User: The target is an ABM domain-containing protein.

Target sequence: MILIVVKFPIKPEYADEWPELSREFTEATRAEPGNKWFDWSRSIEDPNTYVLVEAFDDDAAEAHVTAPHFKQAQQELPKYLQRTPDVINTTVDGDSWSELGEFRVD

Starting antibody Fv, with heavy (HC) and light (LC) chains each numbered sequentially: VH: EVQLQQSGPELVKPGASVKISCKASGYDDTFYVMHWVKQSHGKSLEWVGYTLSIGGLTGYNQKFKSKATLTLDNSSRTAYMELRSLTSEDSAVYYCVRQSLRAELLGLFYWGQGTTLTVSS VL: DIKMTQSPSSMYASLGERVTITCKASQGDPELSSWFQQKPGKSPKTLIYRLSTLEDGVPSRFSGSGSGQDYSLTISSLEYEDMGIYYCLQLSGLRATFGAGTKLELK

Here is the predicted structure of the unmutated complex.
């Protein structure tokens, strides 16, 4: 699977609104057949930063980067950002989360 | 602005393989498409295929699917096209062509200088 | 597969003439169409992308227009430096299809 992690530095005046501002992009991406997950988390260390964890099937990247909602997000979302987001991406063997057995909960 | 530098001209015998490189310089987006294009002498441009910078996904023109292997090394910003089982019909100029995934720049292509391949016995 | 019909295949025109080159794509979004110029011995150069957007440094005598799958490149007043071969392109997803080219020569 393709794994992508993005740090979104949001302008302080929009940081609390970011879940709503990104909702259309989020919902449309989750509706893609090849999207495995698209998960937002707010950073504890910097509450103006949201971290996005995305995963796609190996053959699904073309559909994602050519989607109308991807184009729309590029046009609409940058005005809420302090700076260009940071990104790391990789291909990972497998297609699901594994359990962290050292922290097993009964 | 991105600049593309291709490897030099190749003169090879029928049945051999060749690997053409295309190195990008300048600041570049993390997400982009590298295309390869064949131009036969006096003929129109033929799209060979692409490599997408995300996940290394490749797509091929069916005509070239058994002829070409496309790869991308993100760490060195270098794309490669390997052509195998060469015949005289493979003699052409080959271009690497970079496409941005930015919505405002869709369809804006940056072209390499071309690599001339001559296949002769 | 997209089928591209570019016309004419070649033409002669005089300096100062208005020149129009056309392309028809079998399918695709017109906003994903482009025009390229290739001078002898050189790589192709983008003139127009996104149907009608002029690339930086391209003279204003060049324009692109279109409706549906029919689009055209117009040179309002031909200059000596405009000699060369012109190609259209249509993207469909990440797949590219080029027109056959139009060789433009001065009378």
């Amino acid at each position: 699977m393709i794994l992508i992690v993005v740090k979104f530095p949001i302008k302080p005046e929009y940081a609390d609104e970011w879940p709503e501002l990104s909702r259309e992009f989020t919902e449309a991406t989750r509706a893609e057949p090849g999207n495995k997950w698209f998960d937002w988390s707010r950073s504890i260390e910097d509450p103006n930063t949201y971290v996005l964890v995305e995963a796609f099937d190996d053959d699904a990247a073309e559909a994602h980067v050519t989607a109308p909602h991807f184009k729309q997000a590029q046009q609409e979302l940058p005005k809420y950002l302090q700076r260009t987001p940071d990104v790391i991406n990789t291909t990972v063997d497998g297609d699901s989360w594994s359990e962290l057995g050292e922290f097993r909960v009964d | 602005e991105v600049q593309l530098q291709q490897s030099g001209p190749e003169l090879v015998k029928p049945g051999a393989s060749v690997k053409i490189s295309c190195k990008a310089s300048g600041y570049d987006d993390t997400f982009y498409v590298m295309h390869w294009v064949k131009q036969s002498h006096g003929k129109s441009l033929e799209w060979v295929g692409y490599t997408l910078s995300i996940g290394g996904l490749t797509g091929y023109n069916q005509k070239f699917k058994s002829k070409a292997t496309l790869t991308l090394d993100n760490s060195s910003r270098t794309a490669y096209m390997e052509l195998r089982s060469l015949t005289s019909e493979d003699s052409a100029v080959y271009y690497c062509v970079r496409q941005s995934l930015r919505a405002e720049l869709l369809g804006l292509f940056y072209w390499g200088q071309g690599t001339t391949l001559t296949v002769s016995s | 597969d997209i089928k591209m019909t570019q016309s004419p295949s070649s033409m002669y025109a005089s300096l100062g003439e208005r020149v129009t080159i056309t392309c028809k794509a079998s399918q695709g979004d017109p906003e994903l169409s482009s025009w390229f110029q290739q001078k002898p011995g050189k790589s192709p150069k983008t003139l127009i992308y996104r149907l009608s957007t002029l690339e930086d440094g391209v003279p204003s005598r060049f324009s692109g227009s279109g409706s549906g799958q029919d689009y055209s490149l117009t040179i309002s007043s031909l200059e000596y430096e405009d000699m060369g071969i012109y190609y259209c392109l249509q993207l469909s997803g990440l797949r590219a299809t080029f027109g056959a080219g139009t060789k433009l020569e001065l009378k």

Expert: Every structure and binding effect discussed here is computed, not measured.

User: What does HC Leu105→Asp do?

Expert: This CDR-H3 leucine has no stable contact with the target. The substitution is predicted to be harmful. The mutant cannot be placed reliably on the target, so contacts offer no explanation. The starting design remains the incumbent, the best so far.

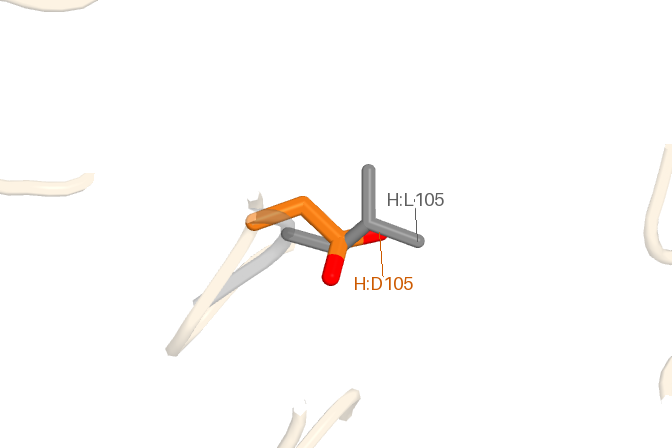
HC Leu105→Asp, with the old side chain gray and the new one orange; target residues, blue in close-ups, are too distant to appear here. In every panel, a dashed line is a polar contact in that particular model; the discussion ignores those that don't recur across predictions.

User: What about HC Ile54→Asn, Leu57→Tyr and Ala103→Glu together?

Expert: In CDR-H2, HC Ile54 grazes a largely nonpolar target patch around Ile2 and Ile4, and HC Leu57 rests on target Glu62. HC Ala103 lies against target Lys71 and Gln74, its backbone hydrogen-bonded to the latter. The combination is predicted to be very harmful. No dependable binding mode emerges. A polar asparagine may suit that patch poorly, but the three effects cannot be separated.

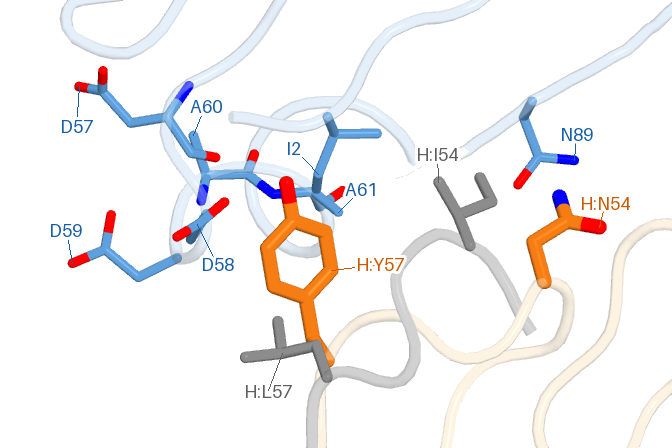
HC Leu57→Tyr and Ile54→Asn overlaid on the earlier design's pose, near target Ile2, Asp58, Ala61 and Asn89.

User: And HC Leu57→Ser with Leu106→Asp?

Expert: HC Leu57 leans on target Glu62, while HC Leu106 in CDR-H3 just reaches target Lys71. This pair is predicted to be helpful, and the mutant becomes the incumbent. HC Ser57 hydrogen-bonds to the backbone of target Asp58, and HC Asp106 forms a salt bridge with Lys71. HC Tyr50 and Ile54 also settle against target Glu62 and Ile2, respectively. Polar groups probably suit these charged surroundings better than leucines, though neither substitution is tested alone.

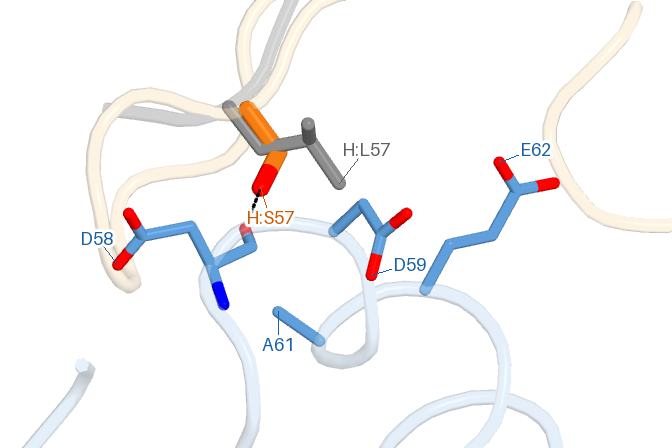
HC Leu57→Ser beside target Asp58, Asp59, Ala61 and Glu62.

User: How do HC Thr30→Leu and Asp106→Tyr fare?

Expert: HC Thr30 in CDR-H1 sits against Val87 on a target strand, and HC Asp106 pairs with target Lys71. Together the substitutions are predicted to be strongly harmful. The leucine still meets Val87, but the tyrosine loses the salt bridge and only brushes target Val65 and Thr66. The packing just gained by HC Tyr50 and Ile54 also disappears. Losing the charge pair is a likely contributor.

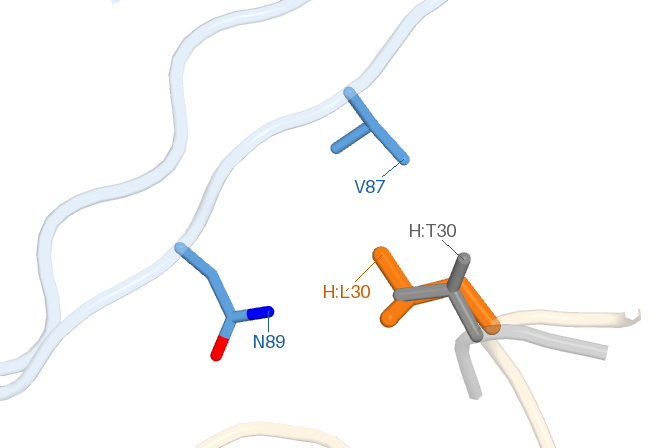
HC Thr30→Leu beside target Val87 and Asn89.

User: What happens with HC Ile54→Leu alone?

Expert: In the incumbent, the isoleucine contacts target Ile2 and Ala61. The substitution is predicted to be helpful and is carried forward. Leucine keeps both contacts and adds packing against target Ile4 and Asn89, although HC Ser57 loses its hydrogen bond. The two side chains are the same size, so the gain probably comes from shape: branching farther from the backbone seems to fit this patch between strands and helix better.

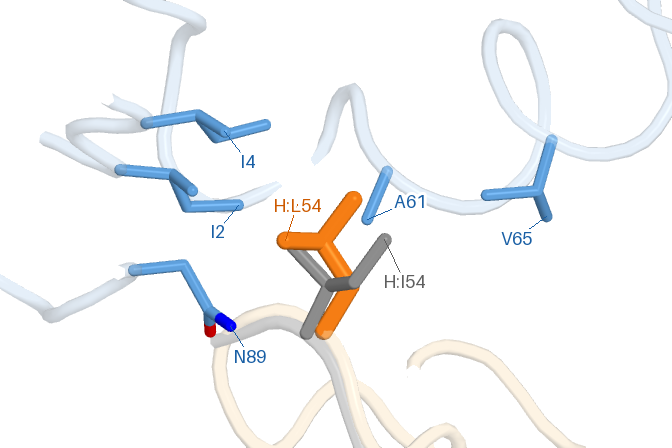
HC Ile54→Leu among target Ile2, Ile4, Ala61, Val65 and Asn89.

User: What about HC Phe31→Glu, Ser53→Ala and Leu101→Ile?

Expert: HC Phe31 lies on target Val65 and Phe70, and HC Ser53 skims target Asn89. HC Leu101 also covers Val65, with a backbone hydrogen bond to target Gln74. This set is predicted to be very harmful. The glutamate makes no lasting contact, the alanine still skims Asn89, and the isoleucine keeps Val65 but loses the hydrogen bond. HC Thr30 also loses its packing against target Val87. Replacing an aromatic ring with a charge at a hydrophobic surface plausibly explains part of the damage.

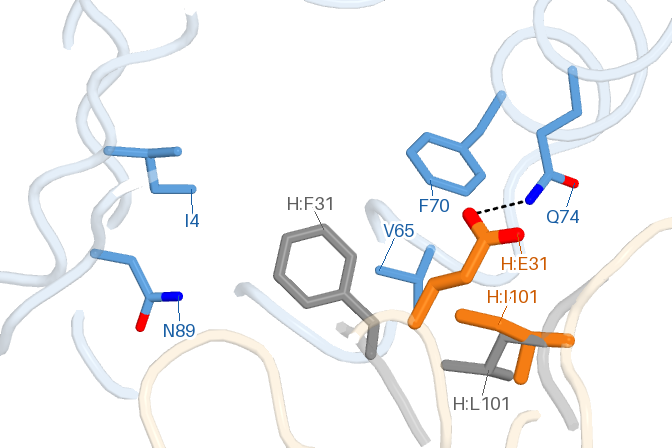
HC Leu101→Ile and Phe31→Glu near target Ile4, Val65, Phe70 and Gln74.

User: And HC Ser53→Thr, Gly55→Pro and Arg102→Tyr?

Expert: All three original residues touch the target lightly: the serine at Asn89, the glycine at Ile2 and Thr91, and the arginine at Gln74. The trio is predicted to be severely harmful. The threonine has no stable contact and the other two remain peripheral, which hardly explains so large a loss. Proline might distort CDR-H2 where glycine allows an unusual backbone shape.

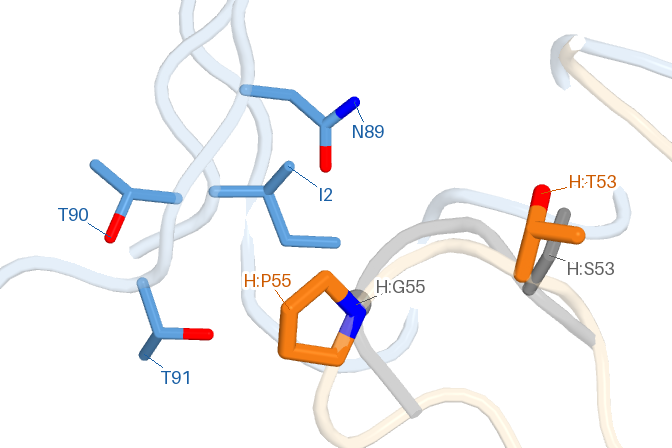
HC Gly55→Pro and Ser53→Thr near target Ile2, Asn89, Thr90 and Thr91.

User: Suppose HC Leu54→Asp, Gly55→Ser and Asp106→Glu come with LC Leu94→Tyr?

Expert: HC Leu54 fills the patch around target Ile2 and Ile4, HC Gly55 borders it, and HC Asp106 pairs with target Lys71. LC Leu94 in CDR-L3 rests on target Glu62 and Thr66, its backbone hydrogen-bonded to Glu62. These substitutions are predicted to be very harmful. The mutant has no trustworthy modelled pose. Burying aspartate among nonpolar residues is one likely cost, though any of the four may contribute.

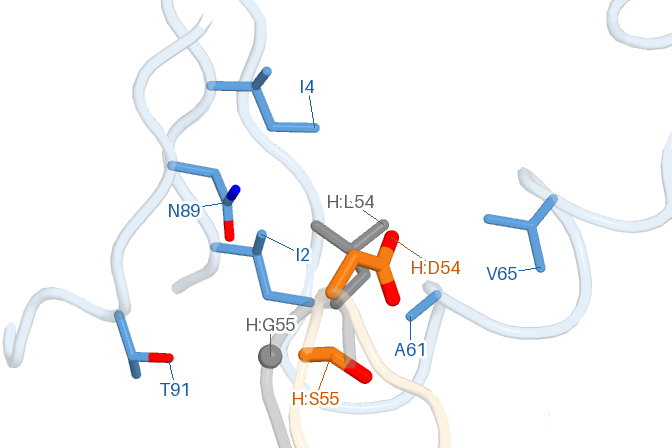
HC Leu54→Asp and Gly55→Ser overlaid on the earlier design's pose, near target Ile2, Ile4, Ala61 and Asn89.

User: What of HC Gly55→Gln with LC Ser92→Phe, Gly93→Glu and Leu94→Lys?

Expert: HC Gly55 grazes target Ile2 and Thr91. LC Ser92 and Gly93 brush target Glu62, the glycine also reaching Thr66, while LC Leu94 sits firmly against both. The set is predicted to be strongly harmful. Its placement on the target is uncertain. Possible causes include losing the leucine's packing, losing glycine flexibility, and bringing another negative charge toward Glu62.

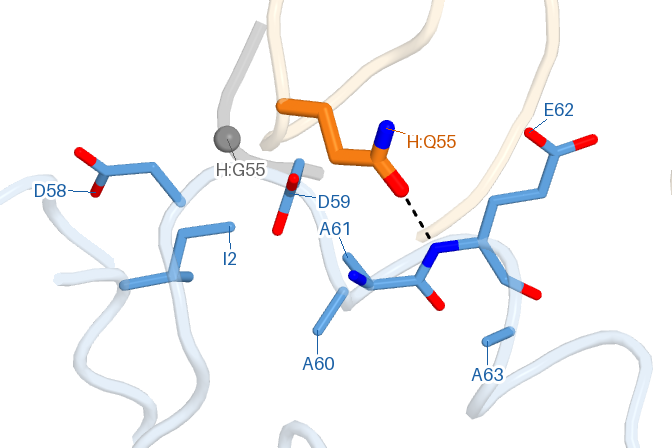
HC Gly55→Gln with target Ile2 and the stretch from Asp58 to Ala63.

User: How about HC Ala103→His with LC Ser52→Asp?

Expert: HC Ala103 now contacts target Lys71 and Gln75, with its backbone bonded to Gln74. LC Ser52 in CDR-L2 has no regular target partner. The pair is predicted to be harmless, about level with the incumbent, and is not kept. Histidine reproduces the alanine's contacts and the aspartate gains none, which fits the unchanged result.

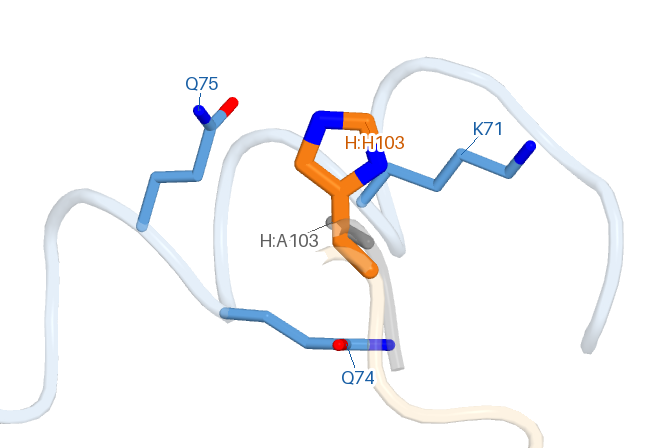
HC Ala103→His beside target Lys71, Gln74 and Gln75.

User: And HC Gly55→Glu with Leu101→Tyr?

Expert: The glycine lightly touches target Ile2 and Thr91, while the leucine covers target Val65 and bonds through its backbone to Gln74. This pairing is predicted to be very harmful. No reliable complex results. Tyrosine may be too bulky here, or CDR-H2 may need its glycine. Every mutant replacing HC Gly55 fares badly, but always with other substitutions present.

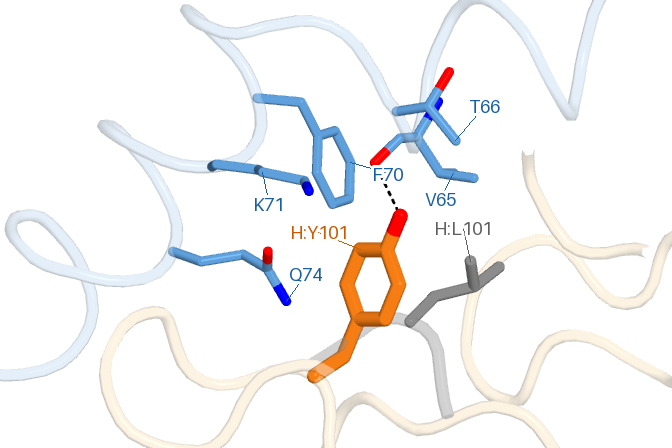
HC Leu101→Tyr near target Val65, Thr66, Phe70, Lys71 and Gln74.

User: What does HC Ala103→Leu do by itself?

Expert: The alanine lies against target Lys71 and Gln75 and hydrogen-bonds to Gln74. Leucine here is predicted to be harmful. It retains the backbone bond and the Gln75 contact but loses the packing against Lys71. Since histidine is tolerated, size alone is an unlikely cause; a branched, nonpolar side chain may fit this polar helix surface less well.

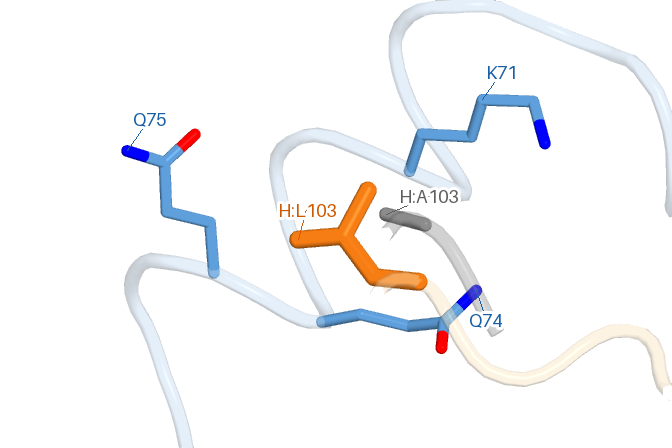
HC Ala103→Leu beside target Lys71, Gln74 and Gln75.

User: What about HC Met34→Ile with LC Ser92→Asp and Gly93→Lys?

Expert: HC Met34 in CDR-H1 makes no persistent target contact. Both LC residues graze target Glu62, and the glycine also grazes Thr66. The combination is predicted to be helpful, giving a new incumbent. LC Lys93 packs against Glu62 and Thr66, while contacts at the other two positions are unchanged and HC Tyr50 loses its hydrogen bond to Glu62. The lysine's reach and positive charge may help, although no salt bridge appears and its effect is not isolated.

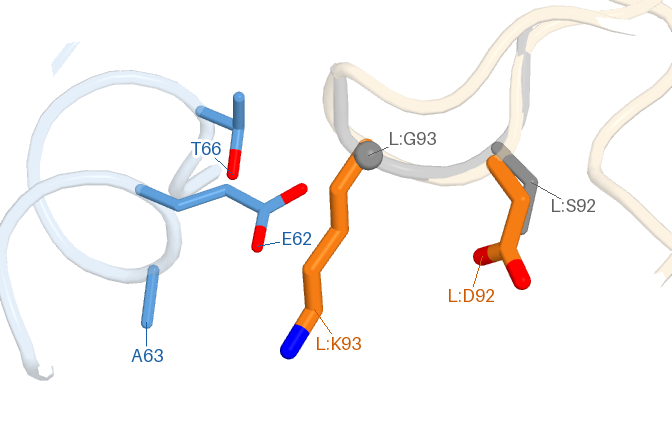
LC Gly93→Lys and Ser92→Asp near target Glu62, Ala63 and Thr66.

User: And LC Leu94→Lys with Arg95→Lys?

Expert: The leucine packs against target Glu62 and Thr66 and makes a backbone hydrogen bond to Glu62, which the arginine only brushes. These substitutions are predicted to be severely harmful. The mutant finds no convincing pose. A nearby target glutamate does not guarantee that lysine fits: the leucine's packing may be what positions the backbone bond, though losing the arginine could also matter.

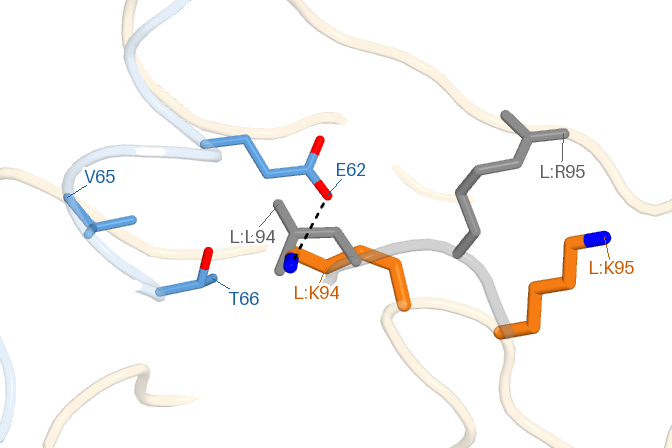
LC Leu94→Lys and Arg95→Lys near target Glu62, Val65 and Thr66.

User: How do HC Ser57→Asp and Arg102→Gln fare?

Expert: The serine now only skims target Ala61, as the arginine does target Gln74. The substitutions are predicted to be harmless but bring no gain, so the incumbent stays. Aspartate packs against Ala61 and glutamine remains in light contact with Gln74, suggesting that both positions have some latitude.

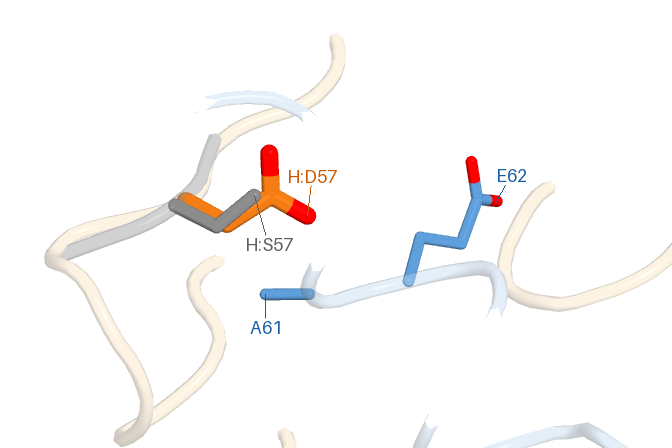
HC Ser57→Asp beside target Ala61 and Glu62.

User: What happens with HC Thr30→Ala?

Expert: The threonine rests on target Val87. Trimming it is predicted to be harmless, with essentially no change, and the incumbent keeps threonine. Alanine scarcely reaches Val87, so that packing probably contributes little.

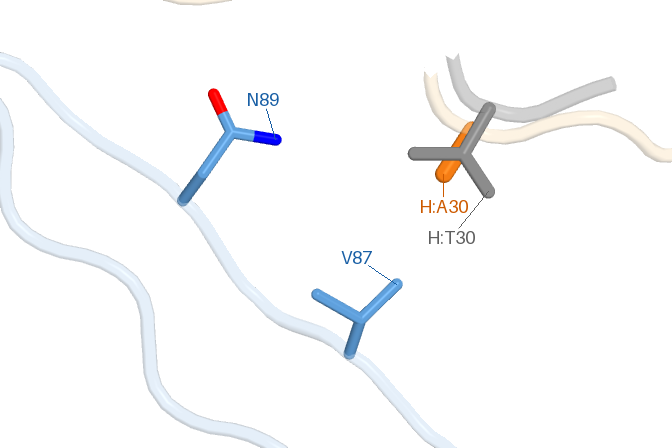
HC Thr30→Ala beside target Val87 and Asn89.

User: What about HC Ala103→His, Glu104→Asp and Leu105→Asp with LC Leu51→Ala?

Expert: HC Ala103 engages target Lys71, Gln74 and Gln75. The other two CDR-H3 residues and LC Leu51 in CDR-L2 have no stable target contact. The set is predicted to be helpful, and this mutant becomes the incumbent. HC His103 keeps the alanine's interactions and adds packing against Gln74, while the HC Leu101 backbone gains a hydrogen bond to Lys71. The other three new residues stay out of steady contact. HC Ala103→His is neutral in an earlier pair and HC Leu105→Asp is harmful alone in the starting design, so the benefit seems to depend on context, perhaps through a shift in CDR-H3.

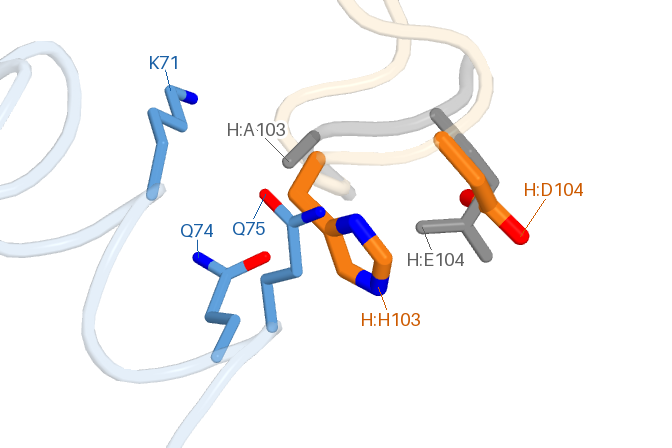
HC Ala103→His and Glu104→Asp near target Lys71, Gln74 and Gln75.

User: Which design is best overall?

Expert: It is this incumbent: VH: EVQLQQSGPELVKPGASVKISCKASGYDDTFYVIHWVKQSHGKSLEWVGYTLSLGGSTGYNQKFKSKATLTLDNSSRTAYMELRSLTSEDSAVYYCVRQSLRHDDDGLFYWGQGTTLTVSS VL: DIKMTQSPSSMYASLGERVTITCKASQGDPELSSWFQQKPGKSPKTLIYRASTLEDGVPSRFSGSGSGQDYSLTISSLEYEDMGIYYCLQLDKLRATFGAGTKLELK

It carries HC Met34→Ile, Ile54→Leu, Leu57→Ser, Ala103→His, Glu104→Asp, Leu105→Asp and Leu106→Asp, plus LC Leu51→Ala, Ser92→Asp and Gly93→Lys. It is predicted to be far better than the starting design, with a confidently modelled interface.

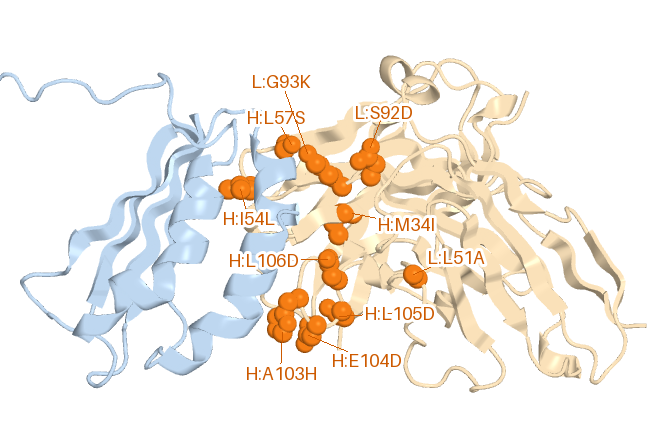
The final complex, with the target pale blue, the binder pale orange and side chains that differ from the start as orange spheres.

User: What does this target want from a binder?

Expert: The predictions favor a hydrophobic center, with HC Phe31, Leu52, Leu54 and Leu101 together covering target Ile2, Ile4, Ala61, Val65 and Phe70. Leucine at HC 54 is the one gain traced to a single substitution.

Around that center, they favor HC Asp106 paired with target Lys71, and histidine or alanine at HC 103 with its backbone bonded to target Gln74. LC Lys93 and Leu94 supply packing against target Glu62 and Thr66. Small polar residues suit HC 57, and HC 30 accepts threonine or alanine.

They disfavor leucine at HC 103. On the less direct evidence of combined substitutions, they also disfavor polar or charged residues in the hydrophobic center, loss of the salt bridge to target Lys71, and replacement of HC Gly55, HC Leu101 or LC Leu94.